Side-chain edits in an antibody Fv modelled against a bacterial acyltransferase

The starting design is an antibody Fv whose heavy and light variable domains sit together on a loop-rich surface of a bacterial acyltransferase. All structures and binding effects described here come from computational models, and none is an experimental result.

Target sequence: MAIYGIGAYYQTDVSQDFINNNLVGTGWSINDAPEIHAYIRTLKVGDIVYIKSYSPSSPDIIVKGIGIIRDHIIISNSYVTCGRNVIWKNTEEIRVQKPSEKNNVRANTLYEEFHPDVQKFILNNI

Starting design: VH: QVQLQESGPGLVKPSETLSLTCTVSGFSVSMYHLHWVRQAPGKGLEWLGVIYNDGRTDYNTPFTSRLTISVDTSKNQFSLKLSSVTAADTAVYYCARSLISILDHWGQGTLVTVSS VL: EIVLTQSPDFQSVTPKEKVTITCRASQSIGRNLHWYQQKPDQSPKLLIKHASELESGIPSRFSGSGSGTDFTLTINSLEAEDAATYYCQQTRSDLNTFGQGTKLEIK

Computed backbone of the complex, before any changes:
């Protein structure tokens, strides 16, 4: 079981659509973001996902939702070109201090969360 | 400025194909989902279908056999073809866009009359 | 298929009144309900997203509420320019649907 951070900003904040429809994923076509599509397909049932938002100058990562990957189904619909079903465990907007080692966290990515302080925060708030 | 504009014939004969083009400016057709919605005179809005930014389509159930939505990225246009029209297809036709599913910008609409 | 039923179909209203329009979904749609305004001879305009989120540039006299199957659009202190037809839209399904509309006319 691993923890992943995913961005929900595609010219506008779509995190409420993700939360309201129990899913996460990408809005980019496979031609524009093939690596994100591949990554979404490899997420395992029970993996933890959190919706992140940040700016480079912010002291915090904004967490807009924490959930678990529900099943093995790959979604393609009006919300995502490629995505996964999620059971949301916490949808309160909360903040975690950005570790100095993560000064270049990017908004439009899916990444495995390896930083122990962020992992502990996510696990304590699920 | 985001703008969508419908164009095409205002009169179509029964059994023929209704064909419309939406020309857009202020955004690229490849970055948004592109919808057609119609409104019969004195009636409500009826969603016809969408072409997604990745080329997938979804059509409203009554139209799955008659409707084709396509995009021309080089002209920044998308189109509607509705085959085998009847008087029931007389309506104002709107093109609209969404980033997800919410229709945030609409064309001005064009009336298409189906009449012999 | 998700059916949206609006109420009332038509309402004659007086300026400065509070007006309430409802939209009922045939099954739960969460907060995937959006409101549009269509003035006579104009295209629809987005008012409210996700049941209650006011679109940029829309006057604060408009508000929305609800979740699940029952939704409400409220106009606090109606103005004459608010005479229009109002539509709800659900986006829970990829096959989008609209309510049949609610027409407001000034007395």
């Amino acid at each position: 079981m691993a923890i992943y951070g995913i961005g929900a900003y595609y010219q506008t904040d779509v995190s409420q659509d993700f939360i309201n429809n129990n899913l996460v994923g990408t809005g980019w076509s496979i031609n524009d973001a093939p690596e994100i599509h591949a990554y979404i397909r490899t997420l395992k049932v029970g993996d933890i996902v959190y919706i992140k938002s940040y700016s480079p100058s912010s002291p915090d990562i904004i967490v807009k939702g924490i959930g678990i990957i529900r099943d093995h189904i790959i979604i393609s619909n009006s919300y995502v070109t490629c995505g996964r079903n999620v059971i949301w465990k916490n949808t309160e907007e909360i903040r975690v201090q950005k570790p100095s080692e993560k000064n270049n966290v990017r908004a439009n990515t899916l990444y495995e969360e390896f930083h122990p302080d962020v992992q502990k925060f996510i696990l304590n708030n699920i | 400025q985001v703008q969508l504009q419908e164009s095409g014939p205002g009169l179509v004969k029964p059994s023929e194909t209704l064909s419309l083009t939406c020309t857009v400016s202020g955004f690229s057709v490849s970055m948004y989902h592109l919808h057609w919605v119609r409104q019969a005179p004195g009636k409500g809005l009826e969603w016809l279908g969408v072409i997604y930014n990745d080329g997938r389509t979804d059509y409203n159930t009554p139209f799955t056999s008659r409707l084709t939505i396509s995009v021309d990225t080089s002209k920044n246009q998308f189109s509607l073809k509705l085959s085998s029209v009847t008087a029931a297809d007389t309506a104002v036709y709107y093109c609209a866009r969404s980033l997800i599913s919410i229709l945030d910008h609409w064309g001005q609409g064009t009336l298409v009359t189906v009449s012999s | 298929e998700i059916v949206l039923t609006q109420s009332p179909d038509f309402q004659s209203v007086t300026p400065k009144e509070k007006v309430t329009i409802t939209c009922r979904a045939s099954q739960s749609i969460g907060r995937n309900l959006h409101w549009y305004q269509q003035k006579p001879d104009q295209s629809p305009k987005l008012l409210i997203k996700h049941a209650s989120e006011l679109e940029s540039g829309i006057p604060s006299r408009f508000s929305g509420s609800g979740s699940g199957t029952d939704f409400t659009l409220t106009i606090n202190s109606l103005e004459a320019e608010d005479a229009a037809t109002y539509y709800c839209q659900q986006t829970r399904s990829d096959l989008n649907t609209f309510g049949q509309g609610t027409k407001l006319e000034i007395k």

Numbering is sequential along each chain, and antibody residues are marked heavy or light. Both domains meet the target loop spanning Ser76 to Val80. Target Ser78 lies against heavy Tyr52 and forms hydrogen bonds with heavy His33, heavy Ser101 and light Asp94, while target Tyr79 bonds to light Asn32 and light Thr91. The third heavy-chain binding loop, CDR-H3, also covers target Tyr10 to Thr12, and the light chain reaches target Asp17 and Asn21 on a helix. Each step edits the working design, the best variant so far, which is initially the starting design.

The first step, light Arg31→Leu, gives a large predicted loss. The arginine, in CDR-L1, only grazes target Asn20, yet with leucine the Fv cannot be placed reliably on the target. So light a contact does not explain the result, and the edit is dropped.

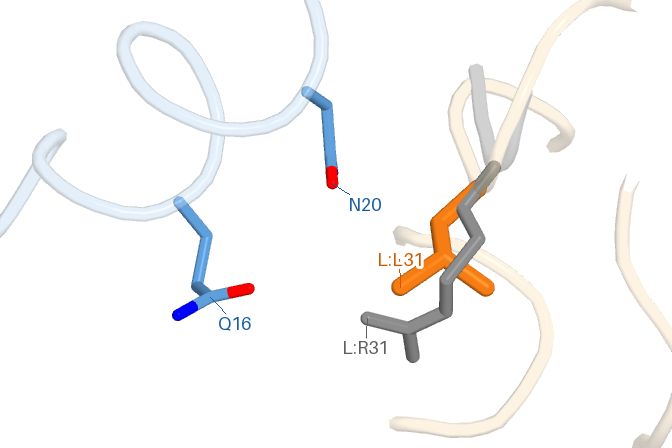
Light Arg31→Leu overlaid on the earlier design's pose, with the old side chain in gray, the new one in orange, and target Gln16 and Asn20 in blue. Each close-up shows one of several predicted models, with close polar atoms joined by dashes; some don't hold up in repeat predictions, and the text doesn't count them.

With heavy Leu99→Met, the Fv is predicted to bind more tightly. Both side chains extend from CDR-H3 to rest against target Tyr10, Gln11 and Thr12, so no new partner accounts for the gain. Methionine is longer, unbranched and more flexible, and it may follow the contour of this loop more closely. The variant becomes the working design.

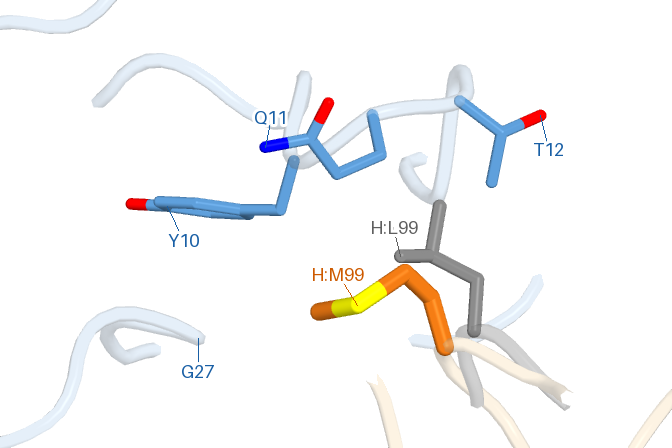
Heavy Leu99→Met with target Tyr10, Gln11, Thr12 and Gly27.

Heavy Tyr52→Thr is expected to make a much weaker binder. The tyrosine, in CDR-H2, lies against target Ser78, whereas the threonine variant has no dependable modelled position. A short, branched side chain probably cannot supply the broad face that the ring offers to the target loop. Tyrosine stays.

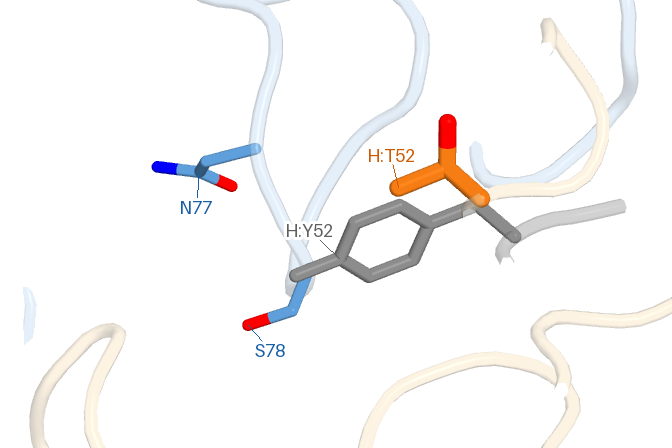
Heavy Tyr52→Thr beside target Asn77 and Ser78.

A large predicted loss follows heavy Tyr32→Gln. This CDR-H1 tyrosine presses against target Gln11, and the arrangement of the complex becomes uncertain once it is replaced. Glutamine can still form hydrogen bonds, which suggests that the rigid aromatic surface is what matters here. The edit is set aside.

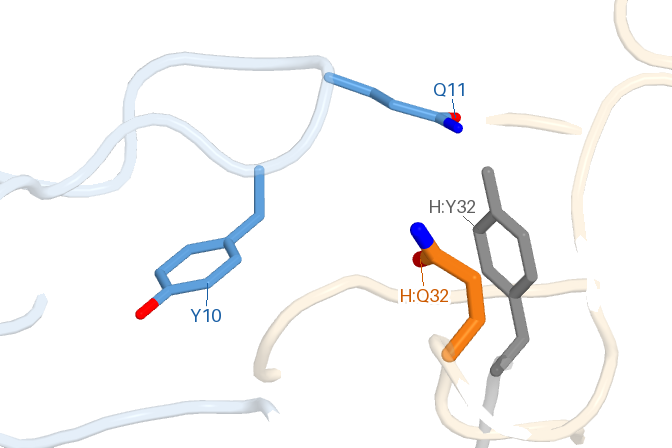
Heavy Tyr32→Gln near target Tyr10 and Gln11.

The light Asp94→Phe variant is predicted to bind far more weakly. In the working design, this CDR-L3 aspartate touches target Asn77 and forms hydrogen bonds with both the backbone and the side chain of target Ser78. A phenyl ring can make neither bond and may crowd the loop. No convincing complex emerges, and aspartate is retained.

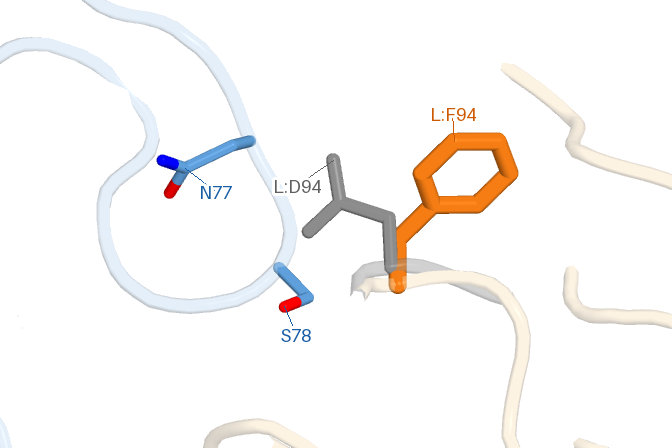
Light Asp94→Phe superimposed on the earlier pose, with target Asn77 and Ser78.

Heavy Arg56→Ser brings a large predicted loss. From CDR-H2, the arginine lies along target Ser76 and Asn77, hydrogen-bonding to the side chain of the former and the backbone of the latter. Serine is polar but probably too short to span that distance. The variant's placement is unresolved, and it is not carried forward.

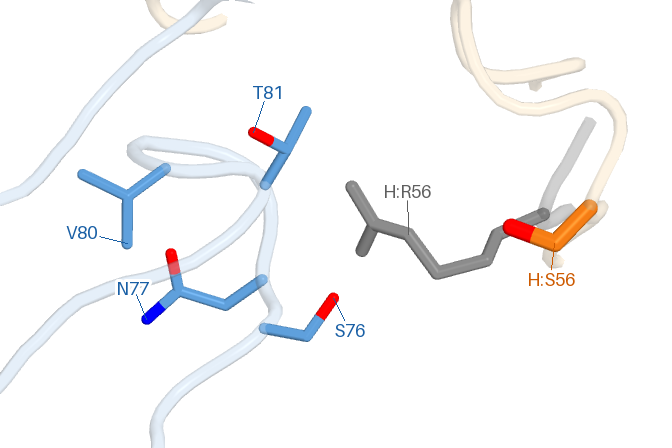
Heavy Arg56→Ser laid onto the earlier pose, with target Ser76, Asn77, Val80 and Thr81.

An Fv carrying heavy Tyr52→Arg is expected to be a much weaker binder. The ring's contact with target Ser78 gives way to a model too uncertain to interpret. Arginine has the reach that threonine lacks, so length alone seems insufficient, and an uncharged aromatic face may be what suits this spot. The working design is unchanged.

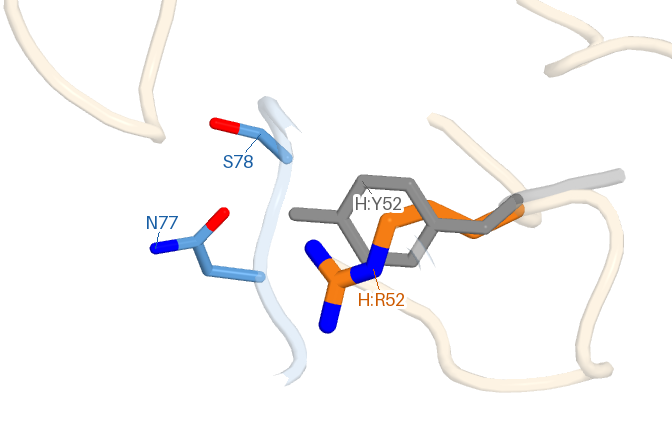
Heavy Tyr52→Arg with target Asn77 and Ser78.

For heavy Arg56→Val, the outcome is a large predicted loss. Valine's side chain cannot reproduce the arginine's hydrogen bonds to target Ser76 and Asn77, and the variant finds no clear docking arrangement. Taken with the serine result, this suggests a need for both length and hydrogen-bond donors. Arginine remains.

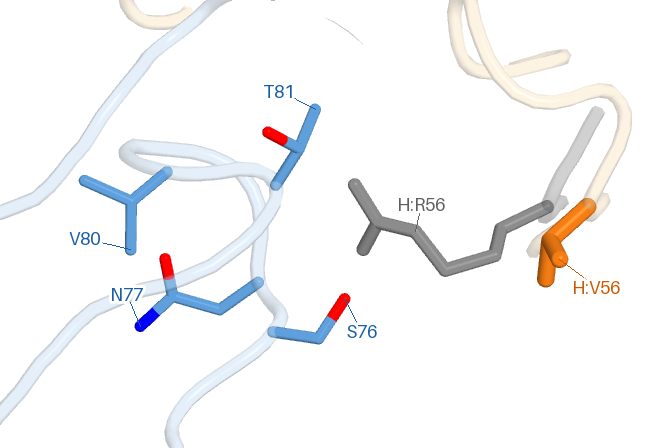
Heavy Arg56→Val overlaid on the earlier pose, near target Ser76, Asn77, Val80 and Thr81.

After heavy Ile100→Arg, the Fv is predicted to bind much more weakly. The CDR-H3 isoleucine nestles among target Val14, Asp17 and Tyr79. Arginine could in principle pair with the aspartate, but the variant yields no trustworthy bound structure. Its long, charged side chain may not fit this space, and the edit is discarded.

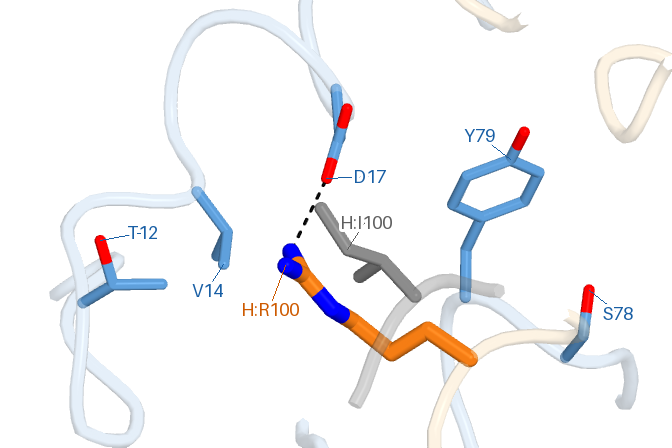
Heavy Ile100→Arg among target Thr12, Val14, Asp17, Ser78 and Tyr79.

Light Arg92→Phe produces a large predicted loss. This CDR-L3 arginine makes only glancing contact with target Asn21 and Tyr79, but with phenylalanine the Fv's position is poorly defined. The direct contacts offer little explanation for an effect of this size. The working design keeps arginine.

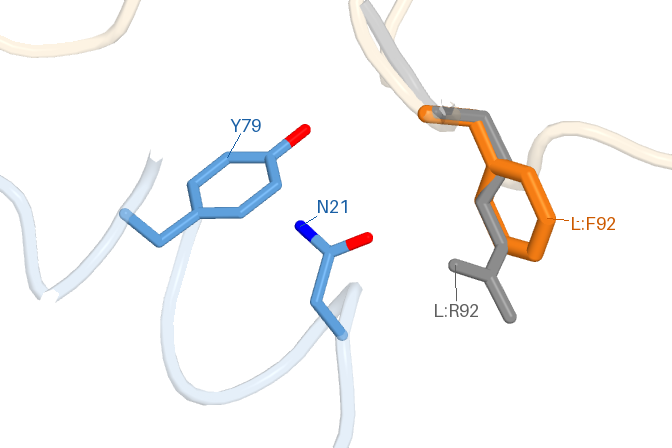
Light Arg92→Phe placed on the earlier pose, with target Asn21 and Tyr79.

The variant with light Arg31→Gln is expected to be a far weaker binder and is not kept. The arginine's faint contact with target Asn20 again says little about why the complex can no longer be modelled with confidence. Since polar glutamine and nonpolar leucine both fare poorly, the positive charge or the full length of arginine may matter.

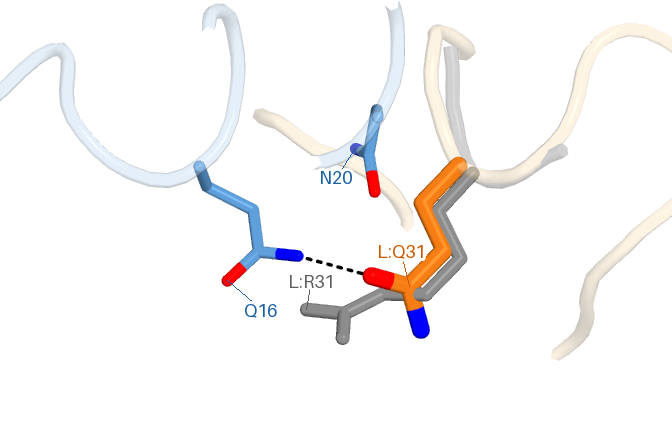
Light Arg31→Gln near target Gln16 and Asn20.

Light Arg92→Ala leads to a large predicted loss. It removes most of a side chain that merely brushes target Asn21 and Tyr79, and it leaves the binding orientation in doubt. Excess bulk cannot explain both this result and the phenylalanine one, so the arginine may contribute through charge or by supporting its own loop. It stays in place.

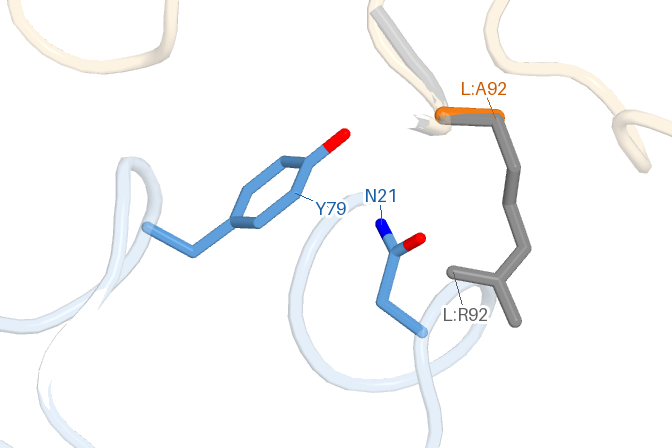
Light Arg92→Ala superimposed on the earlier pose, beside target Asn21 and Tyr79.

With light Thr91→Val, the design is predicted to bind far more weakly. In the working design, this CDR-L3 residue bonds to target Tyr79 through its backbone, which valine could also do, yet the variant has no reliable fit. The two side chains are similar in shape, so the likely cause is removal of the hydroxyl, which also bonds to target Tyr79 in the starting model. Threonine is retained.

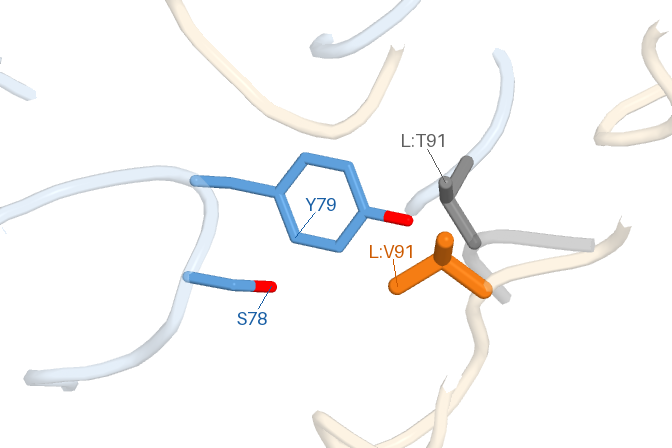
Light Thr91→Val with target Ser78 and Tyr79.

Heavy Ile100→Thr gives a large predicted gain. Threonine preserves the isoleucine's packing against target Val14, Asp17 and Tyr79 and adds a hydrogen bond to that aspartate. It appears to suit the mixed character of this site, offering a methyl group to the nonpolar surfaces and a hydroxyl to the carboxylate. The edit joins heavy Met99 in the working design.

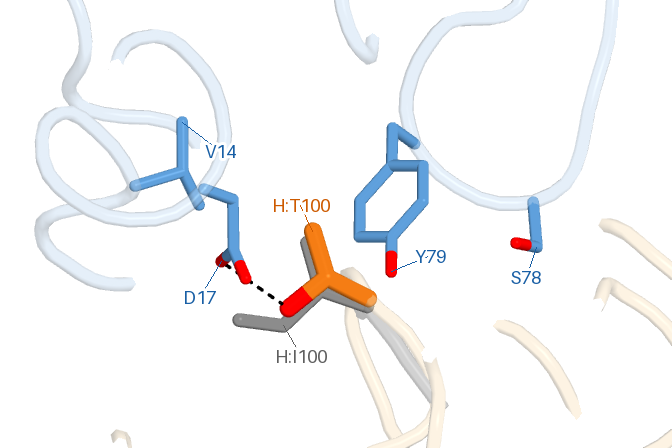
Heavy Ile100→Thr among target Val14, Asp17, Ser78 and Tyr79.

Heavy Thr100→Ser is expected to make a much weaker binder. Serine still touches and hydrogen-bonds to target Asp17, but the packing against target Val14 and Tyr79 disappears, and light Asp94 loses its contact with target Asn77. Serine lacks only threonine's methyl group, which implies that the hydrogen bond needs nonpolar contact alongside it. Threonine is carried forward.

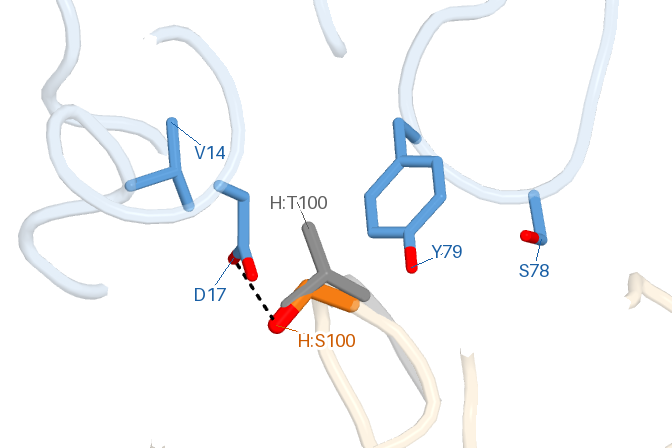
Heavy Thr100→Ser with target Val14, Asp17, Ser78 and Tyr79.

Light Gly30→Asn yields a predicted gain. The CDR-L1 glycine has no persistent contact with the target, whereas asparagine rests against target Asn20 and forms a hydrogen bond to its backbone. Light Asn32 also gains a bond to that backbone. The added amide seems to extend the polar interface along the target helix, and the edit is kept.

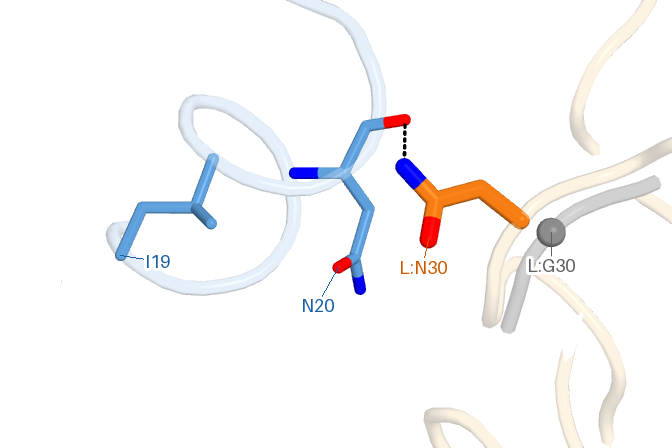
Light Gly30→Asn beside target Ile19 and Asn20.

The best design in the series carries heavy Leu99→Met/heavy Ile100→Thr/light Gly30→Asn. It is expected to be a much stronger binder than the starting design, and its interface is modelled with confidence.

Final design: VH: QVQLQESGPGLVKPSETLSLTCTVSGFSVSMYHLHWVRQAPGKGLEWLGVIYNDGRTDYNTPFTSRLTISVDTSKNQFSLKLSSVTAADTAVYYCARSMTSILDHWGQGTLVTVSS VL: EIVLTQSPDFQSVTPKEKVTITCRASQSINRNLHWYQQKPDQSPKLLIKHASELESGIPSRFSGSGSGTDFTLTINSLEAEDAATYYCQQTRSDLNTFGQGTKLEIK

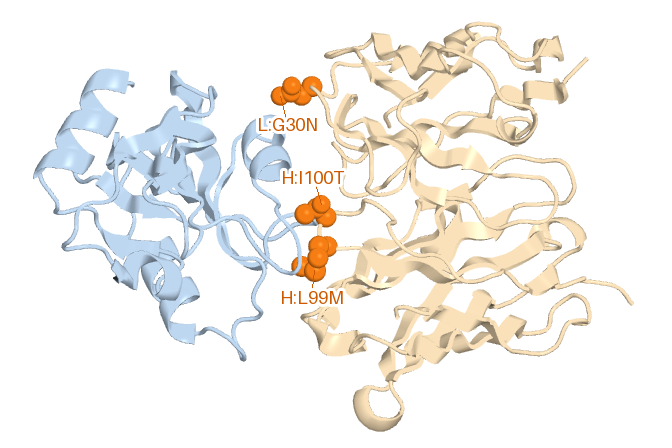
The whole final complex, with the target in pale blue, the Fv in pale orange, and side chains that differ from the start as orange spheres.

Against this target, the predictions favor close packing paired with well-placed hydrogen bonds. Heavy position 100 does best with threonine, which bonds to target Asp17 while still touching target Val14 and Tyr79. Isoleucine supplies only the packing, and serine engages only the aspartate. Flexible methionine is preferred to leucine at heavy 99, over target Tyr10 to Thr12, and asparagine is preferred to glycine at light 30, beside target Asn20.

Along the target loop from Ser76 to Tyr79, the models favor an aromatic ring at heavy 52, a long hydrogen-bond donor at heavy 56, a hydroxyl at light 91 and a short acceptor at light 94. They also favor tyrosine at heavy 32, against target Gln11. The changes to avoid are removing those rings, shortening heavy Arg56, putting nonpolar side chains in place of the hydrogen-bonding ones, and placing a long, charged residue at heavy 100. Light Arg31 and Arg92 are also best kept, since every replacement tried gives a large predicted loss despite their slight contact with the target.